The target was a DUF4440 domain-containing protein from Mammaliicoccus sciuri. Its binding site was a largely hydrophobic surface built from strands and a neighbouring helix, and the binder was a 125-residue nanobody. All structures and binding outcomes here came from computer prediction, and none was measured at the bench.

Target sequence: MDASNRKDKSFILNLLDEDFKEIGKSGRMIYKRDIEEGTLHTFDYEISDFIVEKIQKGIVLTTYELINKTDHITTKRSTLWIRKQSEWKMRFHQGTTVKK

Starting nanobody: QVQLQESGGGLVQAGGSLRLSCTTSGFTEIIDVVSWFRQAPGEEREFVGAIRTSDGSTDYADSVKGRFTISRDNAKNTFYLQMNSLKTEDTAVYYCAALFPGLSDIPGPGLYPYWGQGTQVTVSS

Predicted starting complex, target first:
């Protein structure tokens, strides 16, 4: 469990582009550095309605619903991916809570 | 979108071997991990093993370590599950699934957006 959690944070940080940014729940911008310093929480998630849109070679937009099975909160997510050196890096992310 | 198709399932005697194939098509360049899962009747899907497309690194469930091997062909559109020293408890429907870069290194099945239809493996005593 603990080793898996440390592996998950390192995995996520490696996935982020250096210019990564996210709009958080409060509307505050979150940068890669903020994720490096913060605590990564892992939950039981399910994904649905996953759509991949190729904007152009090396640039992809993904959208999906994410269900947190622990608190039953559903969010819709969008992620912009860029291809660097044969790897996909997350450039931008935003989640929006689906109101019941 | 991405499509996956398993093949190679069948009936095999305990102690035997079988190789499953998972052929990927569509927008496959976004695939980060291909994983194998299995599901016996009345049970939840169980993780079997995974391969990361970027570096070929693999991970396996303890129940199959040393017996099962995941590999990828040179064309990079087919993934294999080589199953050796098969036991009756390996009987299940085997699925391949594709994971995009995302929330967890090797998550549970609910985070895989793309799945094959499954192929039956039956190990007789």
């Amino acid at each position: 469990m603990d080793a898996s959690n440390r592996k998950d944070k390192s995995f996520i940080l490696n996935l982020l582009d250096e210019d990564f940014k996210e709009i958080g729940k409060s509307g505050r911008m979150i940068y890669k550095r903020d994720i490096e310093e913060g605590t990564l929480h892992t939950f039981d998630y399910e994904i649905s309605d996953f759509i991949v849109e190729k904007i152009q070679k090396g640039i992809v937009l993904t959208t999906y619903e994410l269900i947190n099975k622990t608190d039953h909160i559903t969010t819709k997510r969008s992620t912009l991916w860029i291809r660097k050196q044969s790897e996909w890096k997350m450039r931008f992310h935003q989640g929006t809570t689906v109101k019941k | 979108q991405v499509q996956l198709q398993e093949s190679g399932g069948g009936l095999v005697q305990a102690g035997g071997s079988l190789r499953l194939s998972c052929t990927t098509s569509g927008f496959t360049e976004i695939i980060d991990v291909v994983s194998w899962f299995r599901q016996a009747p009345g049970e939840e899907r169980e993780f079997v093993g995974a391969i990361r497309t970027s570096d070929g690194s693999t991970d396996y469930a303890d129940s199959v370590k040393g017996r099962f091997t995941i590999s990828r062909d040179n064309a990079k559109n087919t993934f294999y599950l080589q199953m050796n020293s098969l036991k009756t408890e390996d009987t299940a429907v085997y699925y391949c699934a594709a994971l995009f870069p995302g929330l967890s290194d090797i998550p549970g099945p609910g985070l895989y957006p793309y799945w094959g239809q499954g192929t039956q493996v039956t190990v007789s005593s």

Residues are numbered sequentially along each chain, not by an antibody scheme. In the starting model, the nanobody's CDR1 loop lay against target V52, V60 and W88, while CDR3 stretched from target F11 and L15 across to Y45, I47 and F50. Each variant was made from the best design so far, called the template, and compared with it.

The first edit was P113G, at a CDR3 proline that rested on target F50. Introducing it brought a decline in predicted binding, and the template stayed as it was. The variant could not be placed reliably on the target. Glycine removes both the ring's surface and its restraint on the backbone, and either loss could have mattered.

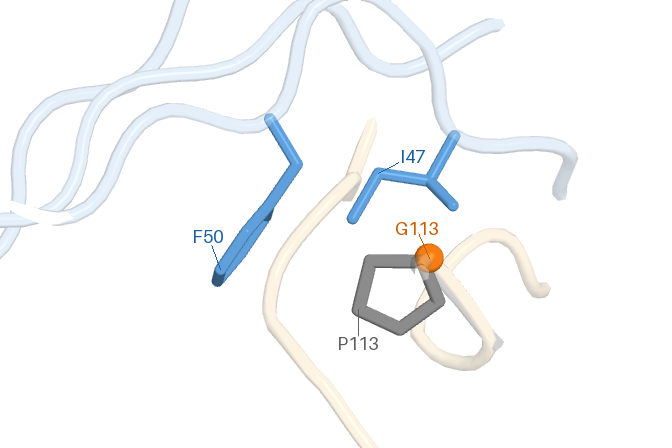
P113G overlaid on the template's pose near target I47 and F50, with the old side chain in gray, the new residue in orange and target residues in blue. Only one of the repeated predictions is pictured each time, with dashes for its possible hydrogen bonds; only those that persist from model to model count as bonds in the text.

In CDR1, I30T replaced an isoleucine that sat against target V60 and W88. Modelled binding under this edit was impaired, and it was dropped. No dependable pose emerged, but a smaller, more polar side chain was probably a poor match for those greasy neighbours.

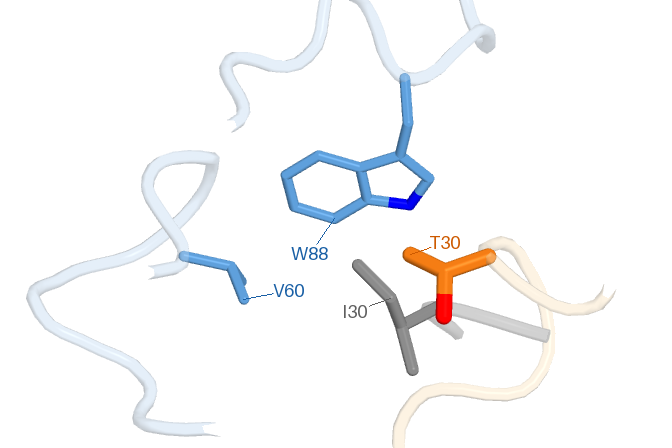
I30T beside target V60 and W88.

F100L and L103I came together in CDR3, where F100 contacted target F50 and V52 and L103 only grazed target I12 and Y64. Their effect was to reduce predicted engagement, so neither was kept. The binding geometry became uncertain. Losing the aromatic ring at 100 was a plausible cause, though the two edits could not be separated.

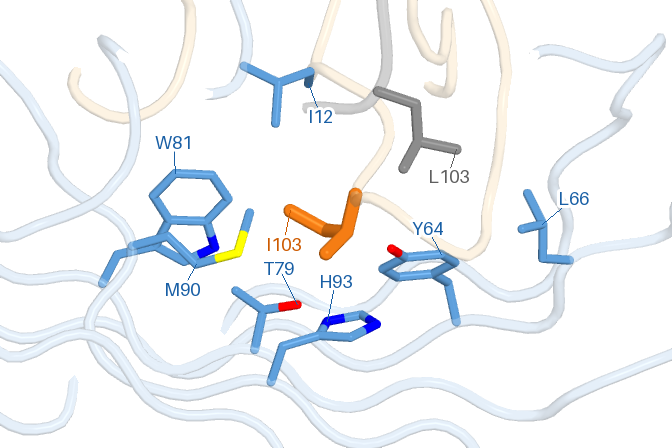
L103I overlaid on the template's pose, among target residues including I12, Y64 and W81.

Y114D put an aspartate at the end of CDR3, in place of a tyrosine that leaned on target F50. Predicted affinity went down, and the tyrosine stayed. With no trustworthy pose to inspect, one reasonable guess was the cost of stripping water from a charged group beside a hydrophobic ring.

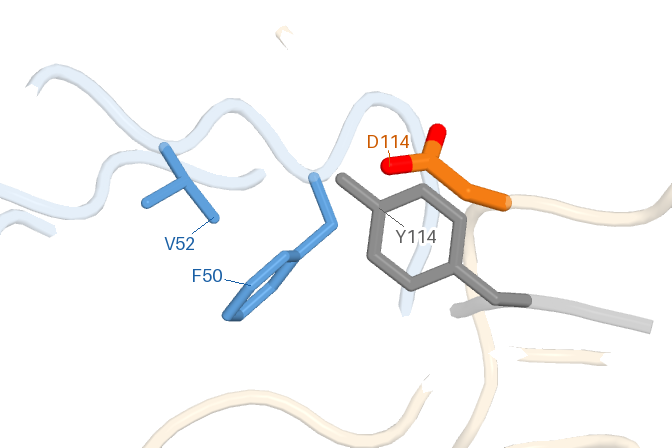
Y114D with target F50 and V52.

Another CDR3 pair was P101G and D105P. P101 had nestled against target L15, W81 and W88, and D105 against target F11. Making both edits gave no real shift in predicted binding, and the template was retained. G101 only brushed L15 and W81, while P105 kept the F11 contact. The nanobody also moved, bringing its I30 onto target V52, which may have offset the lost packing.

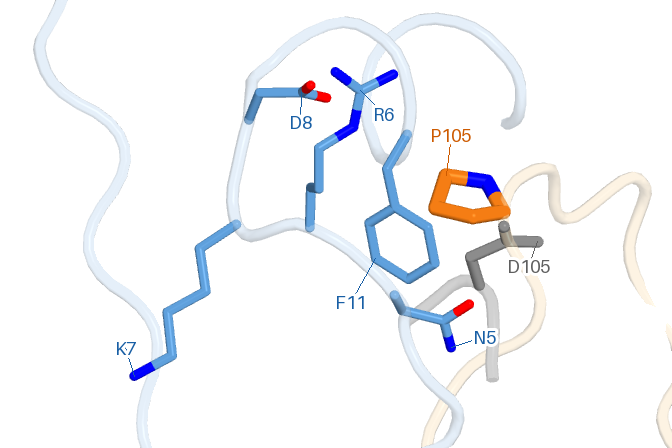
D105P near target K7, D8 and F11.

L103F enlarged the CDR3 leucine that lay just within reach of target I12 and Y64. Computed binding improved, and this variant became the template. The new ring itself made only glancing contact with target F11, but elsewhere binder F27 gained packing on target W88, binder F100 on target I47, and binder S104 on target F11. The benefit therefore seemed indirect, perhaps from a change in how the loops settled.

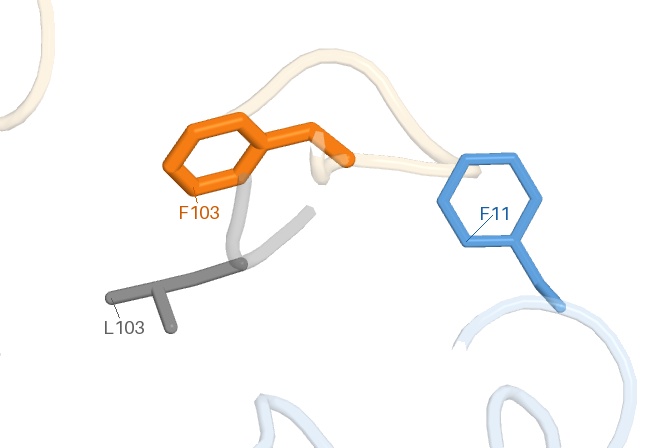
L103F beside target F11, with the previous binder overlaid on the new pose.

Y112N changed a CDR3 tyrosine that only skimmed target I47. Predicted engagement fell sharply relative to the template, and the edit was discarded. The model found no convincing placement. So light a contact did not explain so large a loss; the tyrosine may have been supporting the shape of CDR3 itself.

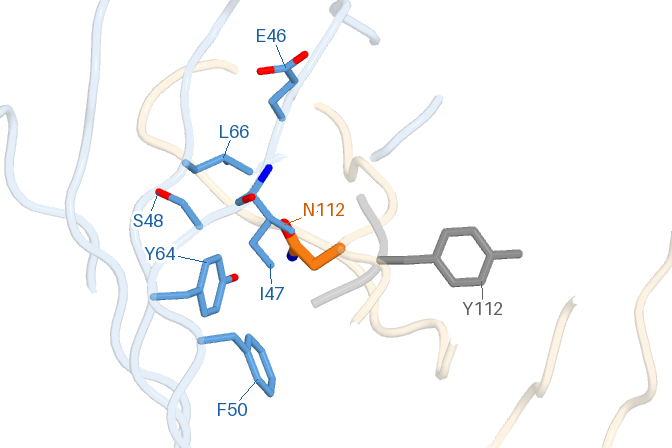
Y112N overlaid on the template's pose, near target residues including E46, I47 and F50.

I30L and S104R edited CDR1 and CDR3 at once. In the template, I30 touched target W88, while S104 hydrogen-bonded to target D8 and lay against D8 and F11. Predicted affinity went up, and both edits were carried forward. L30 reached target W81 as well as W88. R104 formed a salt bridge with target D8, hydrogen-bonded to target S4 and packed along K7 and F11, despite the lysine's like charge. Binder F100 traded target I47 for V52 and T62, and binder P101 picked up target L15. Both the hydrophobic fit and the charge pairing looked helpful, but this variant alone could not divide the credit.

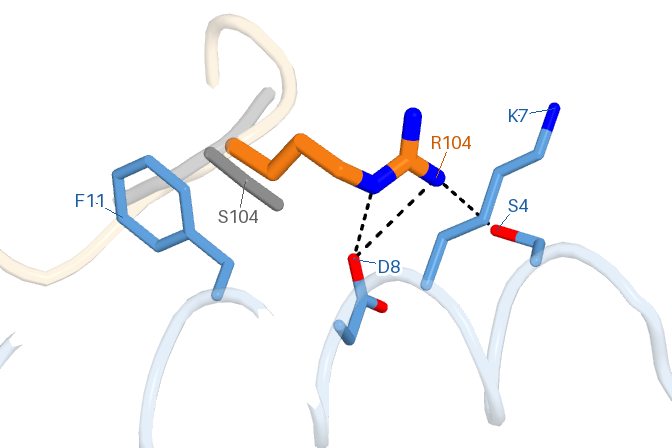
S104R with target S4, K7, D8 and F11.

P101R with R104S effectively moved the arginine along CDR3. P101 had been resting on target L15 and W81, and R104 held the salt bridge to target D8. Introducing the pair left predicted binding about where it was, so the template did not change. R101 kept the proline's packing partners and added a hydrogen bond to the backbone of target W88, while S104 hydrogen-bonded to D8 and touched F11. Binder E29 gained a hydrogen bond to W88 and binder F100 reached W81, but binder Y114 lost its bond to the backbone of target F50. The gains and losses may simply have cancelled.

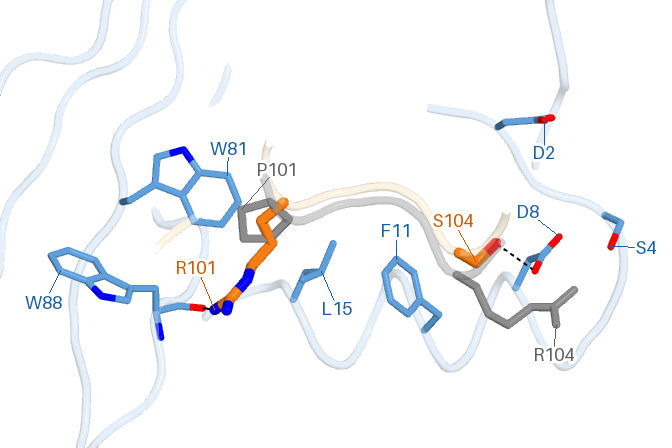
P101R and R104S among target residues including D8, F11, L15, W81 and W88.

P113T returned to the CDR3 proline on target F50. Modelled binding was weaker with threonine, and the proline was kept. T113 hardly met F50, and the pose shifted: binder F103 gained target I47, F50 and Y64, while binder R104 lost its packing on target K7 and F11. As with glycine, the result suggested that the proline ring helped seat the loop.

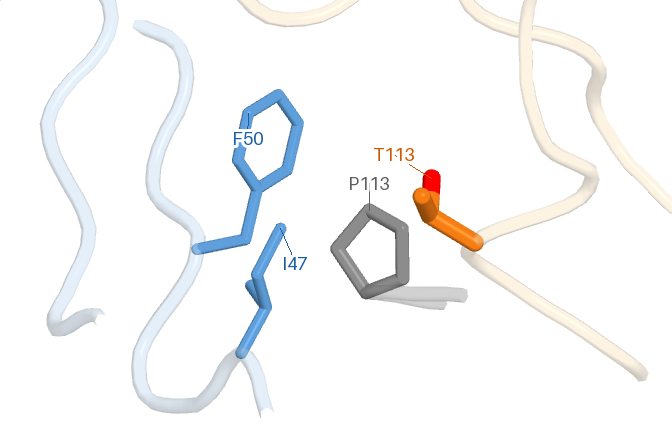
P113T next to target I47 and F50.

R104T, on its own, replaced the CDR3 arginine that paired with target D8 and contacted S4, K7 and F11. The effect was reduced engagement in the prediction, and the edit was set aside. Threonine still hydrogen-bonded to D8 and lay against D8 and F11, but the salt bridge and the reach to S4 and K7 were gone. Arginine's charge and length probably both helped, and serine may have been tolerated earlier because P101R came with it.

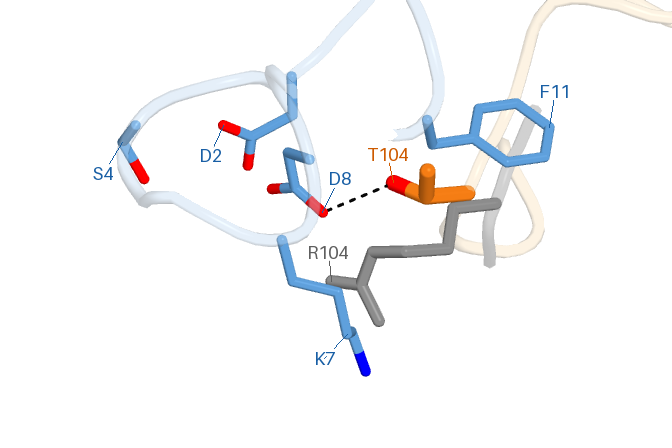
R104T near target S4, K7, D8 and F11.

L30V shortened the CDR1 leucine that spanned target W81 and W88. Computed affinity dropped, so leucine remained. Valine held on to W88 alone. Binder F100, P101 and P113 gained packing on target W81, W88 and I47 respectively, but P101 lost target L15 and binder Y114 lost its hydrogen bond to target F50. Together with I30T, this pointed to a need for a larger hydrophobic side chain at 30.

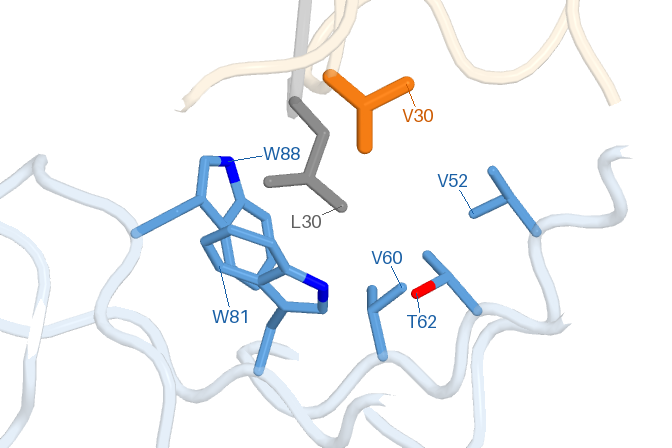
L30V with target V52, V60, T62, W81 and W88.

P113F put an aromatic side chain where the CDR3 proline met target F50. Introducing it produced a steep decline in predicted binding, and it was not adopted. No reliable pose was obtained. Two phenylalanines can stack well, but here the larger ring may not have fitted, and proline's hold on the backbone was again removed.

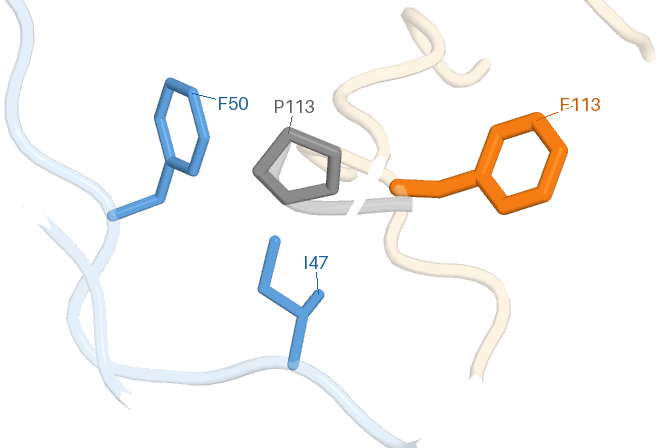
P113F overlaid on the template's pose beside target I47 and F50.

Y114M replaced the CDR3 tyrosine, which in this template contacted target F50 and V52 and hydrogen-bonded to the F50 backbone. Predicted binding was preserved, and the template stood. Methionine made no lasting contact with the target, although binder P113 gained target I47. The tyrosine's contacts thus appeared dispensable, and the earlier trouble with aspartate may have owed more to its charge than to the missing ring.

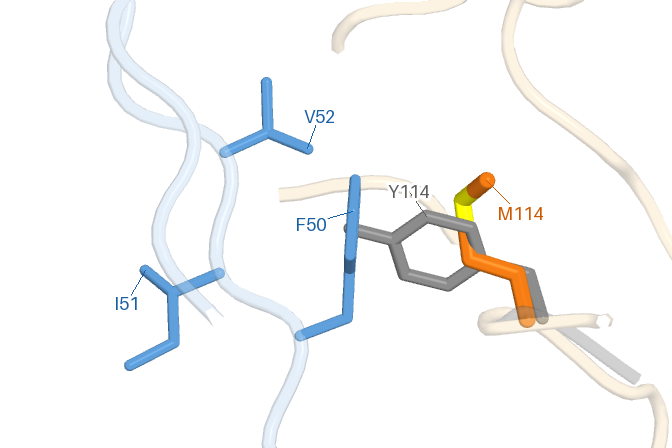
Y114M alongside target F50, I51 and V52.

R52M in CDR2 was combined with Y112R in CDR3. Both original residues made only marginal contact, R52 with target F11 and Y112 with target I47. Modelled engagement was greatly reduced, and both edits were dropped. The complex had no well-defined arrangement. The result echoed Y112N and fitted a structural role for that tyrosine, but R52M could also have contributed.

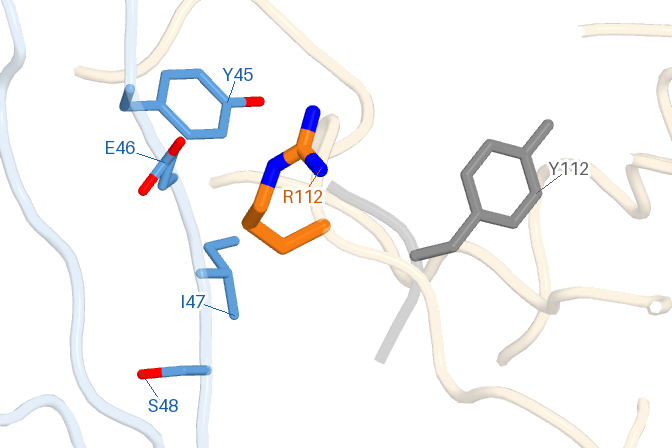
Y112R near target Y45, E46, I47 and S48.

G108N added a side chain at a CDR3 glycine that had no consistent contact with the target. Predicted affinity rose, and the variant became the template. The asparagine hydrogen-bonded to the backbone of target Y45. Binder F103 now lay against target I47 and Y64, and binder P113 reached I47. Binder D105 was no longer close to the like charge of target D8, while binder F100 lost target T62. The new bond probably helped fasten CDR3 along the strand, letting its neighbours pack more closely.

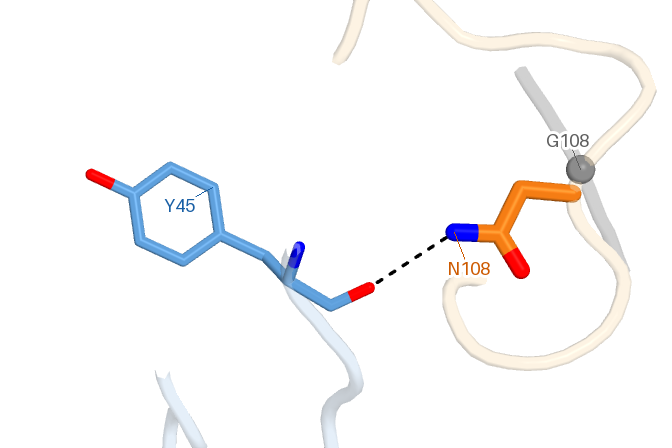
G108N with target Y45.

G102Y placed a large ring at a CDR3 glycine that lightly touched target F11, I12 and L15. Introducing it gave no clear shift in predicted binding, and it was not carried forward. The tyrosine packed against I12 and L15, and binder F100 regained target T62, but binder E29 lost its backbone hydrogen bond to target W88. There was apparently room for the ring, though the extra contact brought no net benefit.

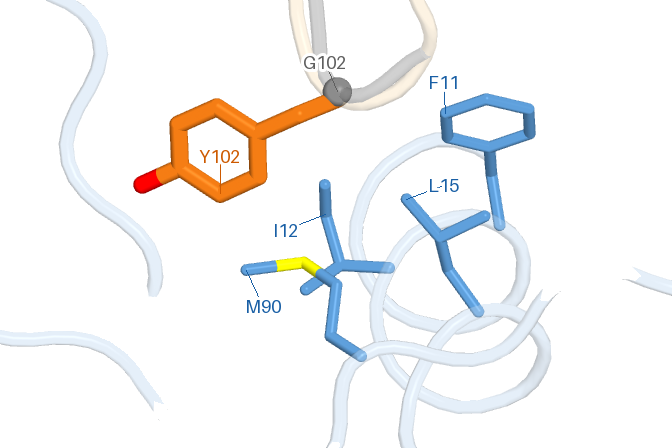
G102Y among target F11, I12, L15 and M90.

The best design overall carried I30L, L103F, S104R and G108N. Its predicted binding was far better than that of the starting nanobody, with moderate confidence in the modelled interface.

Final nanobody: QVQLQESGGGLVQAGGSLRLSCTTSGFTELIDVVSWFRQAPGEEREFVGAIRTSDGSTDYADSVKGRFTISRDNAKNTFYLQMNSLKTEDTAVYYCAALFPGFRDIPNPGLYPYWGQGTQVTVSS

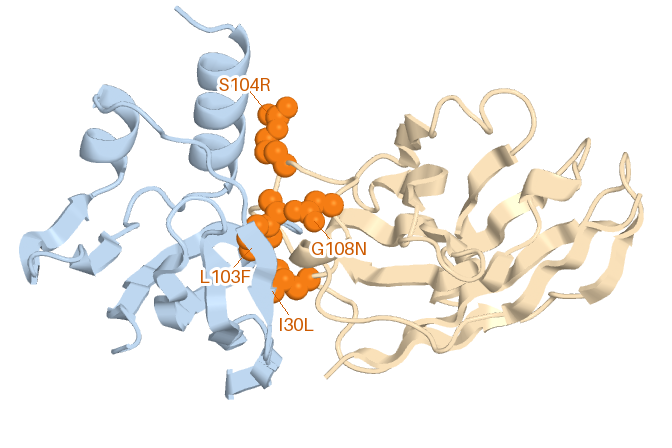
The whole final complex, with the target in pale blue, the binder in pale orange and the side chains that differ from the start as orange spheres.

For this target, the predictions favored a hydrophobic core with polar anchors around it. In CDR1, that meant F27 on target V52, V60 and W88, and a leucine at 30 reaching both target W81 and W88. In CDR3, it meant aromatic F100 on target F50 and V52, aromatic F103 on target I47 and Y64, P101 on target L15 and W81, L111 on target Y45, and P113 on target I47 and F50. The favored anchors were an arginine at 104 paired with target D8 and an asparagine at 108 bonded to the backbone of target Y45. They were joined by a salt bridge from binder E29 to target R83 and a backbone bond from binder G110 to target I47, although those two positions, like F27 and L111, were never edited.

The predictions disfavored smaller side chains at binder position 30, threonine at 104, aspartate at 114, and every replacement tried for P113. They tolerated methionine at 114, tyrosine at 102 and, within paired edits, changes at 101 and 105. They also strongly favored keeping Y112, a reminder that a residue can matter a great deal while making very little contact with the target.